# Reading an interface: a minibinder against ribonuclease P protein

Our target was the ribonuclease P protein component from Lentisphaerota: MDKSCSKIGKELLQYGDASKKINCFFRLKSEFDFVKNNSVKHVSKSMIILFADSEKEHLKIGIICGRKFCNKAVVRNRVRRIIKESFRLLWNNIKPAKLLIIPRRGAECLKTQDIQRELISTLKRMNLWKEEQTL

Our starting design was this 84-residue minibinder: EVLVRENTFDREDFDDIIEVLMAVKEDNRGKSPKEIAREGKISLMYNGLIDDDGVVIVEPYGDYLKFIIKYDGKRATVFVRINQ

In silico complex, binder last:
């Protein structure tokens, strides 16, 4: 089929929201800026974690993975996904907070499990870890 | 409330893109399409979904805002309802 640009698409498909996603991630510049300006910095081997209090809220995170970290988009995307996966696996073990995650050089060489271990250690030092685990 | 004309981003990135666009539309109600495009690009960049080479175009389209996102050989065209 010829996909001519002169033809406006004759069909629009409704975006499926088959799952009701909990809003777990920063989406707006303002959310990132708030934490950048109102946070306590904690450093681990592979990540900088900026923490802001979220007593009224659930856990919400953002990941800054820009060209200062790596100029290759494929690498940035992989690191972003590894960090997201690590948090997804630990979500129920983390107290309410606003966290901004900034990977450091070397993070591109890590796997989800490596990030997980580092996160657990760091979150414990921040007093944000819940010791009870979900079955 | 969101209609899709085309998408070649993988599904996980596309889901994130949609969430960013919906949040940007809501946070920027009443602003011009050019302002919304600028805010959309910034928010997509902060989310790591595009970088500075990415292109975000916003056009009014009836009761919707039409967003066109181009990055790294991928594109998406979506319509987000303005009035809800």
């Amino acid at each position: 089929m010829d996909k001519s640009c002169s033809k406006i698409g004759k069909e629009l498909l409704q975006y499926g929201d088959a799952s009701k996603k909990i809003n777990c991630f920063f989406r707006l510049k303002s959310e990132f800026d708030f934490v950048k300006n109102n946070s306590v910095k904690h450093v681990s081997k592979s990540m900088i974690i900026l923490f802001a209090d979220s007593e009224k809220e659930h856990l919400k995170i953002g990941i800054i993975c820009g060209r200062k970290f790596c100029n290759k988009a494929v690498v940035r995307n992989r690191v972003r996904r590894i960090i997201k996966e690590s948090f997804r696996l630990l979500w129920n073990n983390i107290k309410p907070a606003k966290l901004l995650i900034i990977p450091r050089r070397g993070a591109e060489c890590l796997k989800t499990q490596d990030i997980q271990r580092e996160l657990i250690s760091t979150l414990k030092r921040m007093n944000l870890w819940k010791e009870e685990q979900t079955l | 409330e969101v209609l899709v004309r085309e998408n070649t981003f993988d599904r996980e990135d596309f889901d994130d893109i949609i969430e960013v666009l919906m949040a940007v539309k809501e946070d920027n109600r009443g602003k011009s399409p050019k302002e919304i495009a600028r805010e959309g690009k910034i928010s997509l960049m902060y989310n790591g979904l595009i970088d500075d080479d990415g292109v975000v175009i916003v056009e009014p389209y009836g009761d919707y805002l039409k967003f066109i996102i181009k990055y790294d050989g991928k594109r998406a065209t979506v319509f987000v309802r303005i009035n809800q």

The site on the target combined a loop running through Leu12, Leu13 and Tyr15, a patch from Arg27 to Phe32, and a positively charged surface including Arg67, Arg76, Arg80, Arg81 and Lys84. The binder's first strand paired with that loop, while two helices and nearby loops covered the rest. All structures and binding effects here came from computation, not from experiment.

A script chose the substitutions, applying each set to the incumbent, the best design so far.

## 1. D13N+E19Q+V58A

The binder with D13N+E19Q+V58A was predicted to be a stronger hit than the starting design. Its Asp13 had formed salt bridges with target Arg80 and Arg81; Asn13 held no steady contact. Gln19 kept the packing on target Arg27, lost the salt bridge and reached Lys21. Position 58 stayed off the interface. These contacts did not explain the gain, but all three substitutions were carried forward.

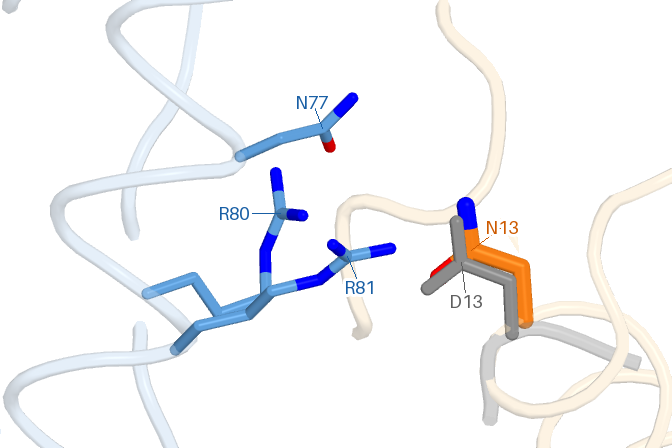
D13N near target Asn77, Arg80 and Arg81, with the old side chain gray, the new one orange and target residues blue. Each close-up shows one of several predicted models, with close polar atoms joined by dashes; the discussion ignores those that don't recur across predictions.

## 2. L3Y+D16W+Y46R

The L3Y+D16W+Y46R variant probably bound far less strongly, according to the prediction. No reliable pose emerged. In the incumbent, Leu3 lay against target Leu12 and Gln14, Asp16 paired with Arg27 and Lys84, and Tyr46 rested on Lys29 and Phe32. Removing an acid and adding a base plausibly suited this positive surface poorly.

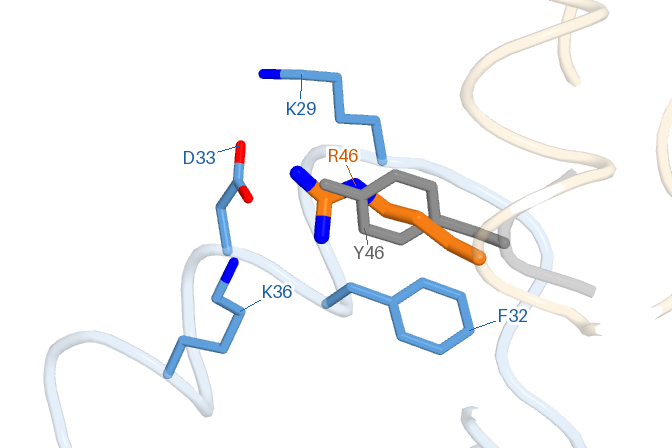
Y46R with target Lys29, Phe32, Asp33 and Lys36.

## 3. R5K+Q19E

Modelling suggested that R5K+Q19E left recognition of the target about the same. The binder's Lys5 lay against target Leu12 as arginine had, both offering a long hydrocarbon stem. Glu19 still touched target Arg27, though no longer Lys21. The incumbent stayed.

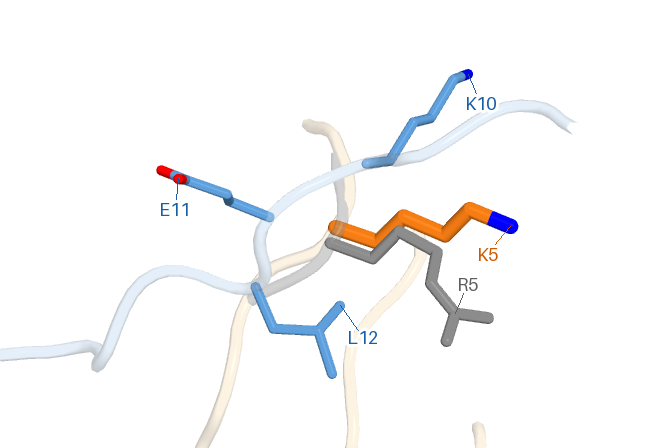
R5K beside target Lys10, Glu11 and Leu12.

## 4. F14Y+N47Q+F79V

F14Y+N47Q+F79V left us with a far weaker predicted binder, whose placement was uncertain. The binder's Phe14 had contacted target Tyr15, and Phe79 had covered Leu12. Its Asn47 had hydrogen-bonded to the backbone of target Arg27 and touched Phe32. A longer amide might have overshot that backbone, and valine might have fallen short of Leu12.

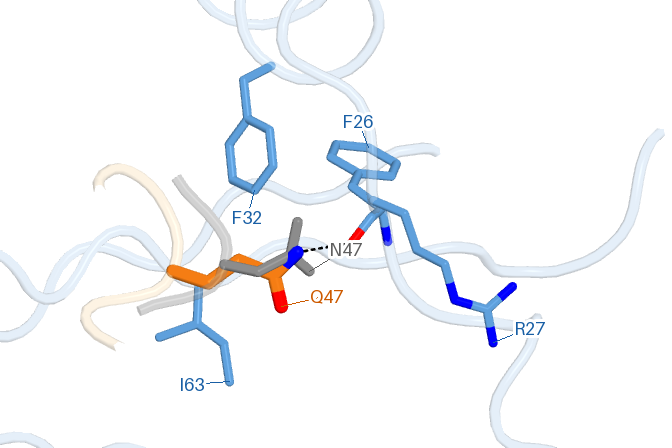
N47Q among target Phe26, Arg27, Phe32 and Ile63.

## 5. R11M+F14Y

With R11M+F14Y introduced, binding was expected to weaken. The binder's Arg11 had only grazed target Tyr15, whereas Phe14 had packed against it. Neither replacement kept a steady contact. Perhaps the added hydroxyl disturbed the fit between the rings, though methionine could also have contributed. We kept the incumbent.

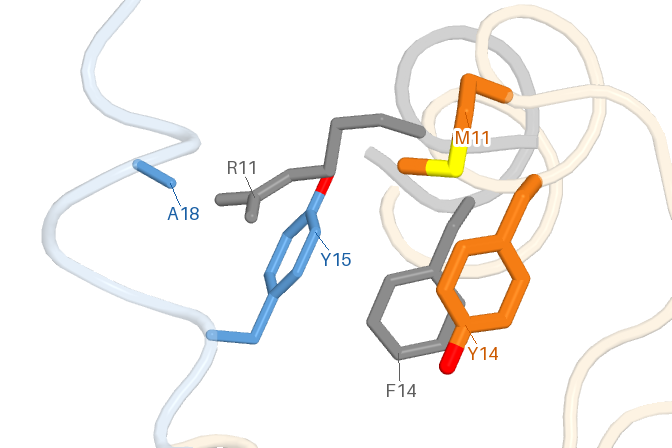
F14Y and R11M near target Tyr15 and Ala18.

## 6. R5Y+D16Q+Y46I

The computed effect of R5Y+D16Q+Y46I on binding was a large reduction, with no trustworthy pose. Binder Arg5, previously against target Leu12, became a rigid ring. Gln16 lacked the charge that had paired with target Arg27 and Lys84, and Ile46 lacked the broad face that had met Lys29 and Phe32. Any of these could have mattered.

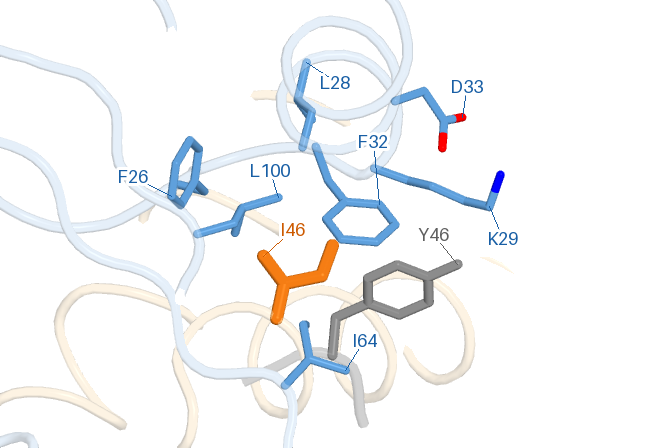
Y46I with target residues including Leu28, Lys29, Phe32 and Asp33.

## 7. R5W+S43Y

The binder with R5W+S43Y was a far weaker predicted hit than the incumbent and could not be placed reliably. Its Arg5 had touched target Leu12, and its Ser43 had hydrogen-bonded to the backbone of Lys29. Serine reaches a backbone only at close range, so tyrosine may have lacked room there.

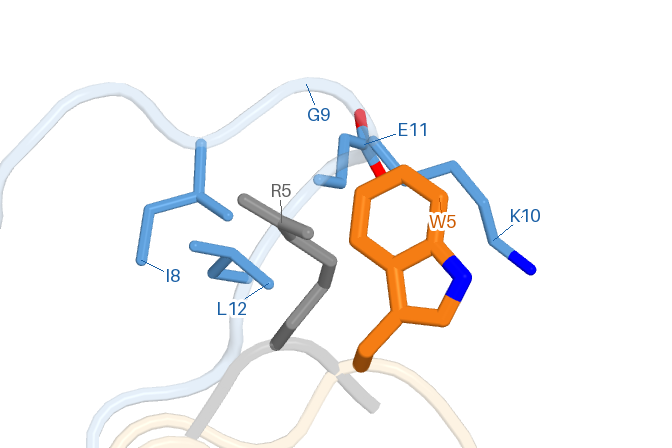
R5W beside the target stretch from Ile8 to Leu12.

## 8. E1Q+G48F

The E1Q+G48F variant probably bound much less strongly, the prediction indicated. Its pose was unresolved. Binder Glu1 had only brushed target Gln14, and Gly48 had brushed Asn77, so lost contacts explained little. Glycine permits unusual backbone angles, and phenylalanine might have strained this binder loop or crowded the target.

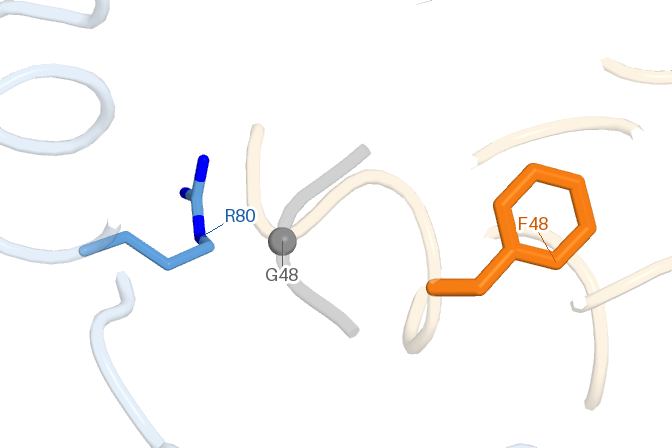
G48F near target Arg80, with the variant laid onto the earlier design's pose.

## 9. D51E+F79E

Modelling suggested that D51E+F79E hindered recognition of the target. The binder's Glu51 touched target Arg67 but lost aspartate's salt bridge, and Glu79 gave up phenylalanine's contact with Leu12. Binder Val2 and Val4 also lost their backbone hydrogen bonds to target Tyr15 and Leu13. Placing a charge beside that leucine may have loosened the strand pairing. The variant was dropped.

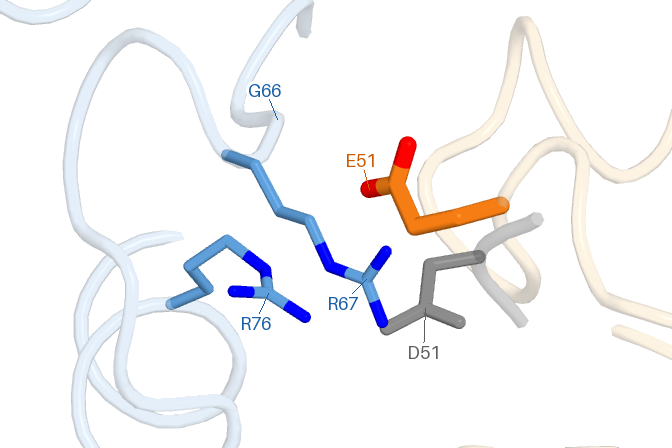
D51E with target Gly66, Arg67 and Arg76.

## 10. I42L+I57L

I42L+I57L gave us a stronger predicted binder. Its Leu42 rested on target Lys29 as isoleucine had, and position 57 stayed away from the target. Elsewhere, binder Asn13 gained a hydrogen bond to target Arg81, Asp16 exchanged its salt bridge with Arg27 for one with Arg81, and Ser43 settled against Leu28. Altered side-chain branching may have reseated the binder's helices. Both substitutions entered the incumbent.

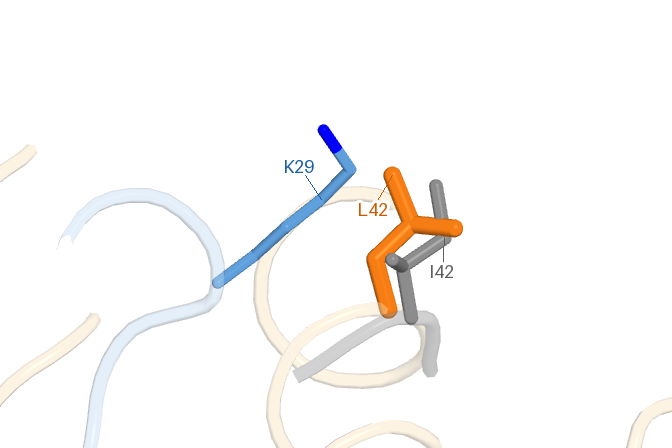
I42L beside target Lys29.

## 11. Y46K+Y61F

With Y46K+Y61F introduced, binding was expected to weaken sharply, and no dependable pose was found. Binder Tyr61 had made no steady target contact, so suspicion fell on Tyr46. Lysine replaced its ring on target Phe32 and put a positive charge near Lys29. An effect of Phe61 on the fold remained possible.

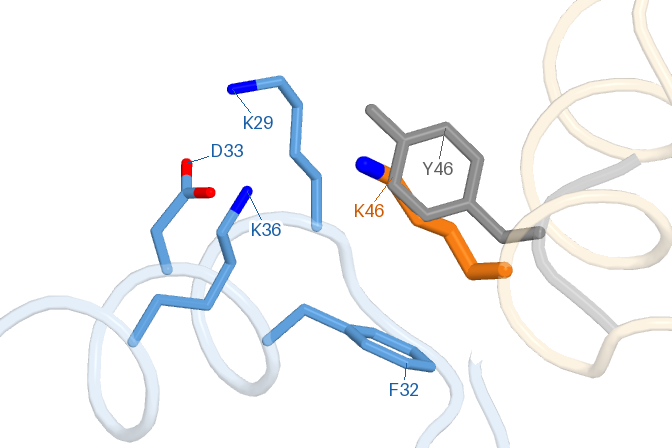
Y46K with target Lys29, Phe32, Asp33 and Lys36.

## 12. L3V+S43D+Y64W

The computed effect of L3V+S43D+Y64W on binding was a steep reduction, leaving the pose in doubt. Valine shortened the binder side chain that had met target Leu12 and Gln14, while position 64 had been off the interface. Ser43 had sat against target Leu28 and the Lys29 backbone, where a larger, charged aspartate might have been hard to bury.

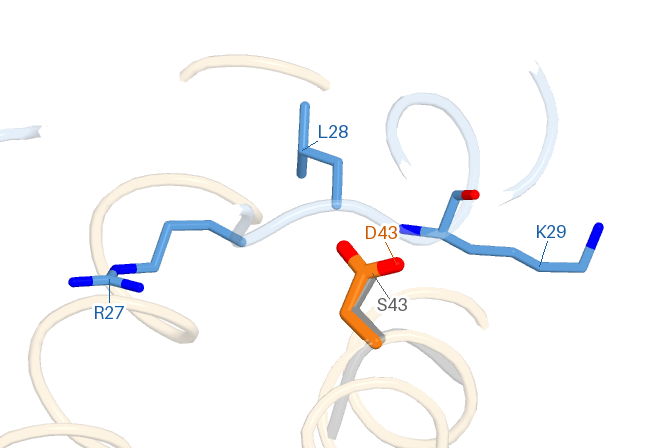
S43D near target Arg27, Leu28 and Lys29, with the variant laid onto the earlier design's pose.

## 13. Q19E+V20I

The binder with Q19E+V20I was predicted to be a hit comparable to the incumbent. Its Ile20 preserved valine's packing on target Arg27. Glu19 lost glutamine's contact with that arginine and lay near the like-charged target Asp17. With no clear gain, neither substitution was kept.

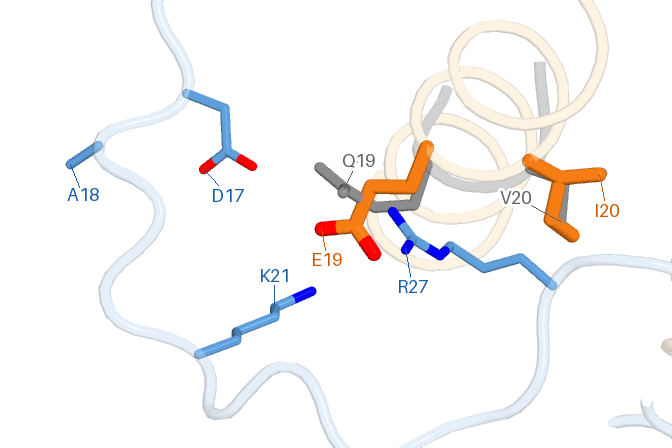
Q19E and V20I with target Asp17, Ala18, Lys21 and Arg27.

## 14. E12I+D53S

The E12I+D53S variant probably bound less strongly, going by the model. Binder Glu12 had formed salt bridges with target Arg81 and Arg88; isoleucine made no steady contact. Ser53 lost only a marginal touch on target Arg67. Binder Asn13 and Asp16 also lost their bonds to target Arg81, suggesting that Glu12 had supported a wider polar network. The incumbent stood.

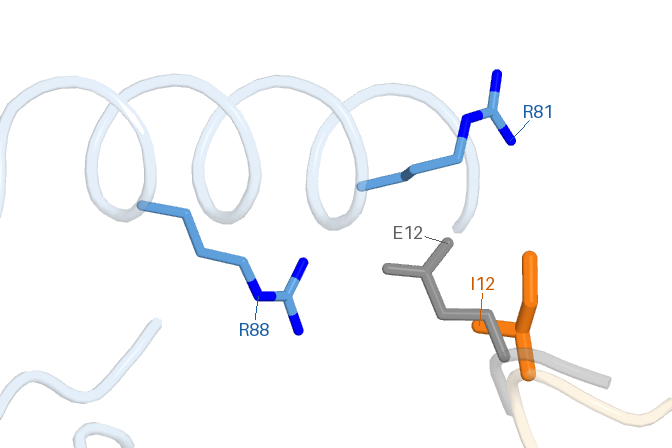
E12I near target Arg81 and Arg88.

## 15. I18W+Q19N+D27Y

Modelling suggested that I18W+Q19N+D27Y severely hindered recognition of the target. The binder's Trp18 extended isoleucine's contact with target Tyr15 to Gly16 and Ser19. The shorter Asn19 only skimmed target Arg27, and Tyr27 stayed on Leu28. New contacts appeared elsewhere, but binder Val2 lost its packing on target Tyr15, Asn13 its bond to Arg80 and Asp16 its bridge to Arg81. The larger rings may have shifted the first helix.

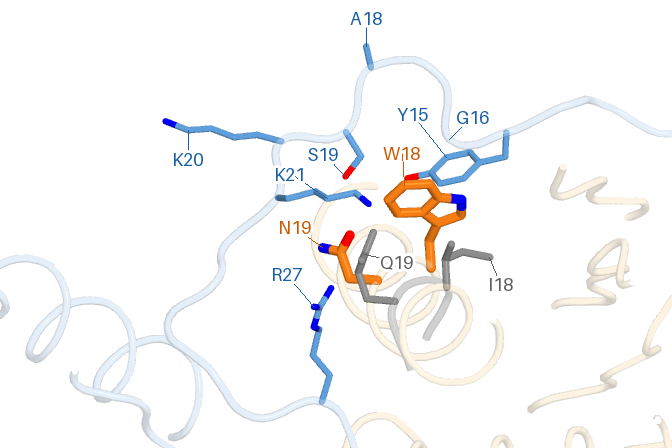
Q19N and I18W with target residues including Tyr15, Gly16, Ser19 and Arg27.

## 16. E12M+D27Q+S43L

E12M+D27Q+S43L left us with a much weaker predicted binder and no credible pose. Methionine removed the binder's charge facing target Arg81 and Arg88, and glutamine replaced an aspartate lying on Leu28. Leu43 added bulk and could not supply serine's side-chain hydrogen bond to the target's Lys29 backbone. The blame could not be divided.

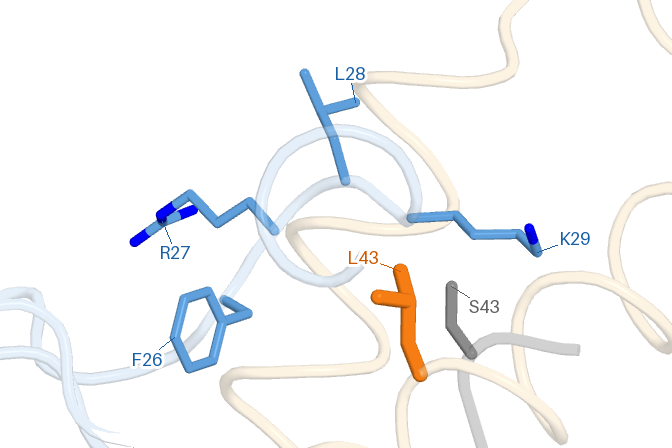
S43L with target Phe26, Arg27, Leu28 and Lys29.

## 17. A23I+S43P

With A23I+S43P introduced, binding was expected to fall steeply, and the pose was again uncertain. Binder Ala23 had fitted against target Arg27 and Leu28, where isoleucine may have been too large. Proline removed the Ser43 hydroxyl near target Lys29 and could have distorted the binder's second helix.

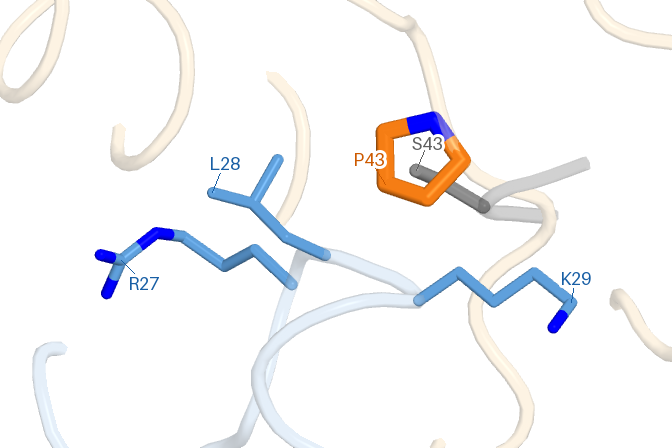
S43P beside target Arg27, Leu28 and Lys29.

## What the predictions favored

The best design came from variant 10 and carried D13N+E19Q+I42L+I57L+V58A. It was predicted to bind far better than the start, with a confidently modelled interface.

Its sequence was: EVLVRENTFDRENFDDIIQVLMAVKEDNRGKSPKEIAREGKLSLMYNGLIDDDGVVLAEPYGDYLKFIIKYDGKRATVFVRINQ

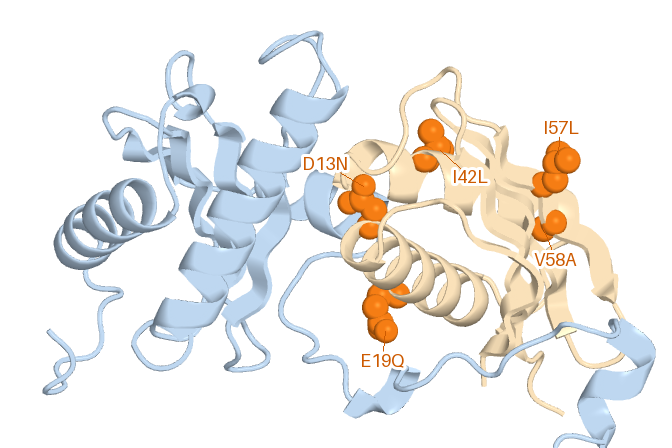
The whole final complex, with the target pale blue, the binder pale orange and side chains differing from the start as orange spheres.

Because substitutions always came in groups, these preferences remained inferences. At the target's Leu12 to Tyr15 loop, the predictions favored backbone pairing through binder Val2 and Val4, with nonpolar cover from Leu3, Phe14, Ile18 and Phe79. Position 5 accepted arginine or lysine, while variants with rings there fared badly.

Around target Arg27 to Phe32, they favored close fit from the binder: a small Ala23, an aliphatic Leu42, an aromatic Tyr46, and short polar Ser43 and Asn47 to bond with the target's backbone. Every variant replacing Ser43 or Tyr46 lost its reliable pose.

Against the target's arginines and Lys84, they favored acids at binder positions 12, 16 and 51. Yet neutral Asn13 served well, and position 19 took glutamine or glutamate, so placement seemed to matter more than total charge. The changes to avoid were stripping the acids at 12 and 16, putting a positive charge at 46 or a negative one at 79, and adding bulk at 23, 43 or 48.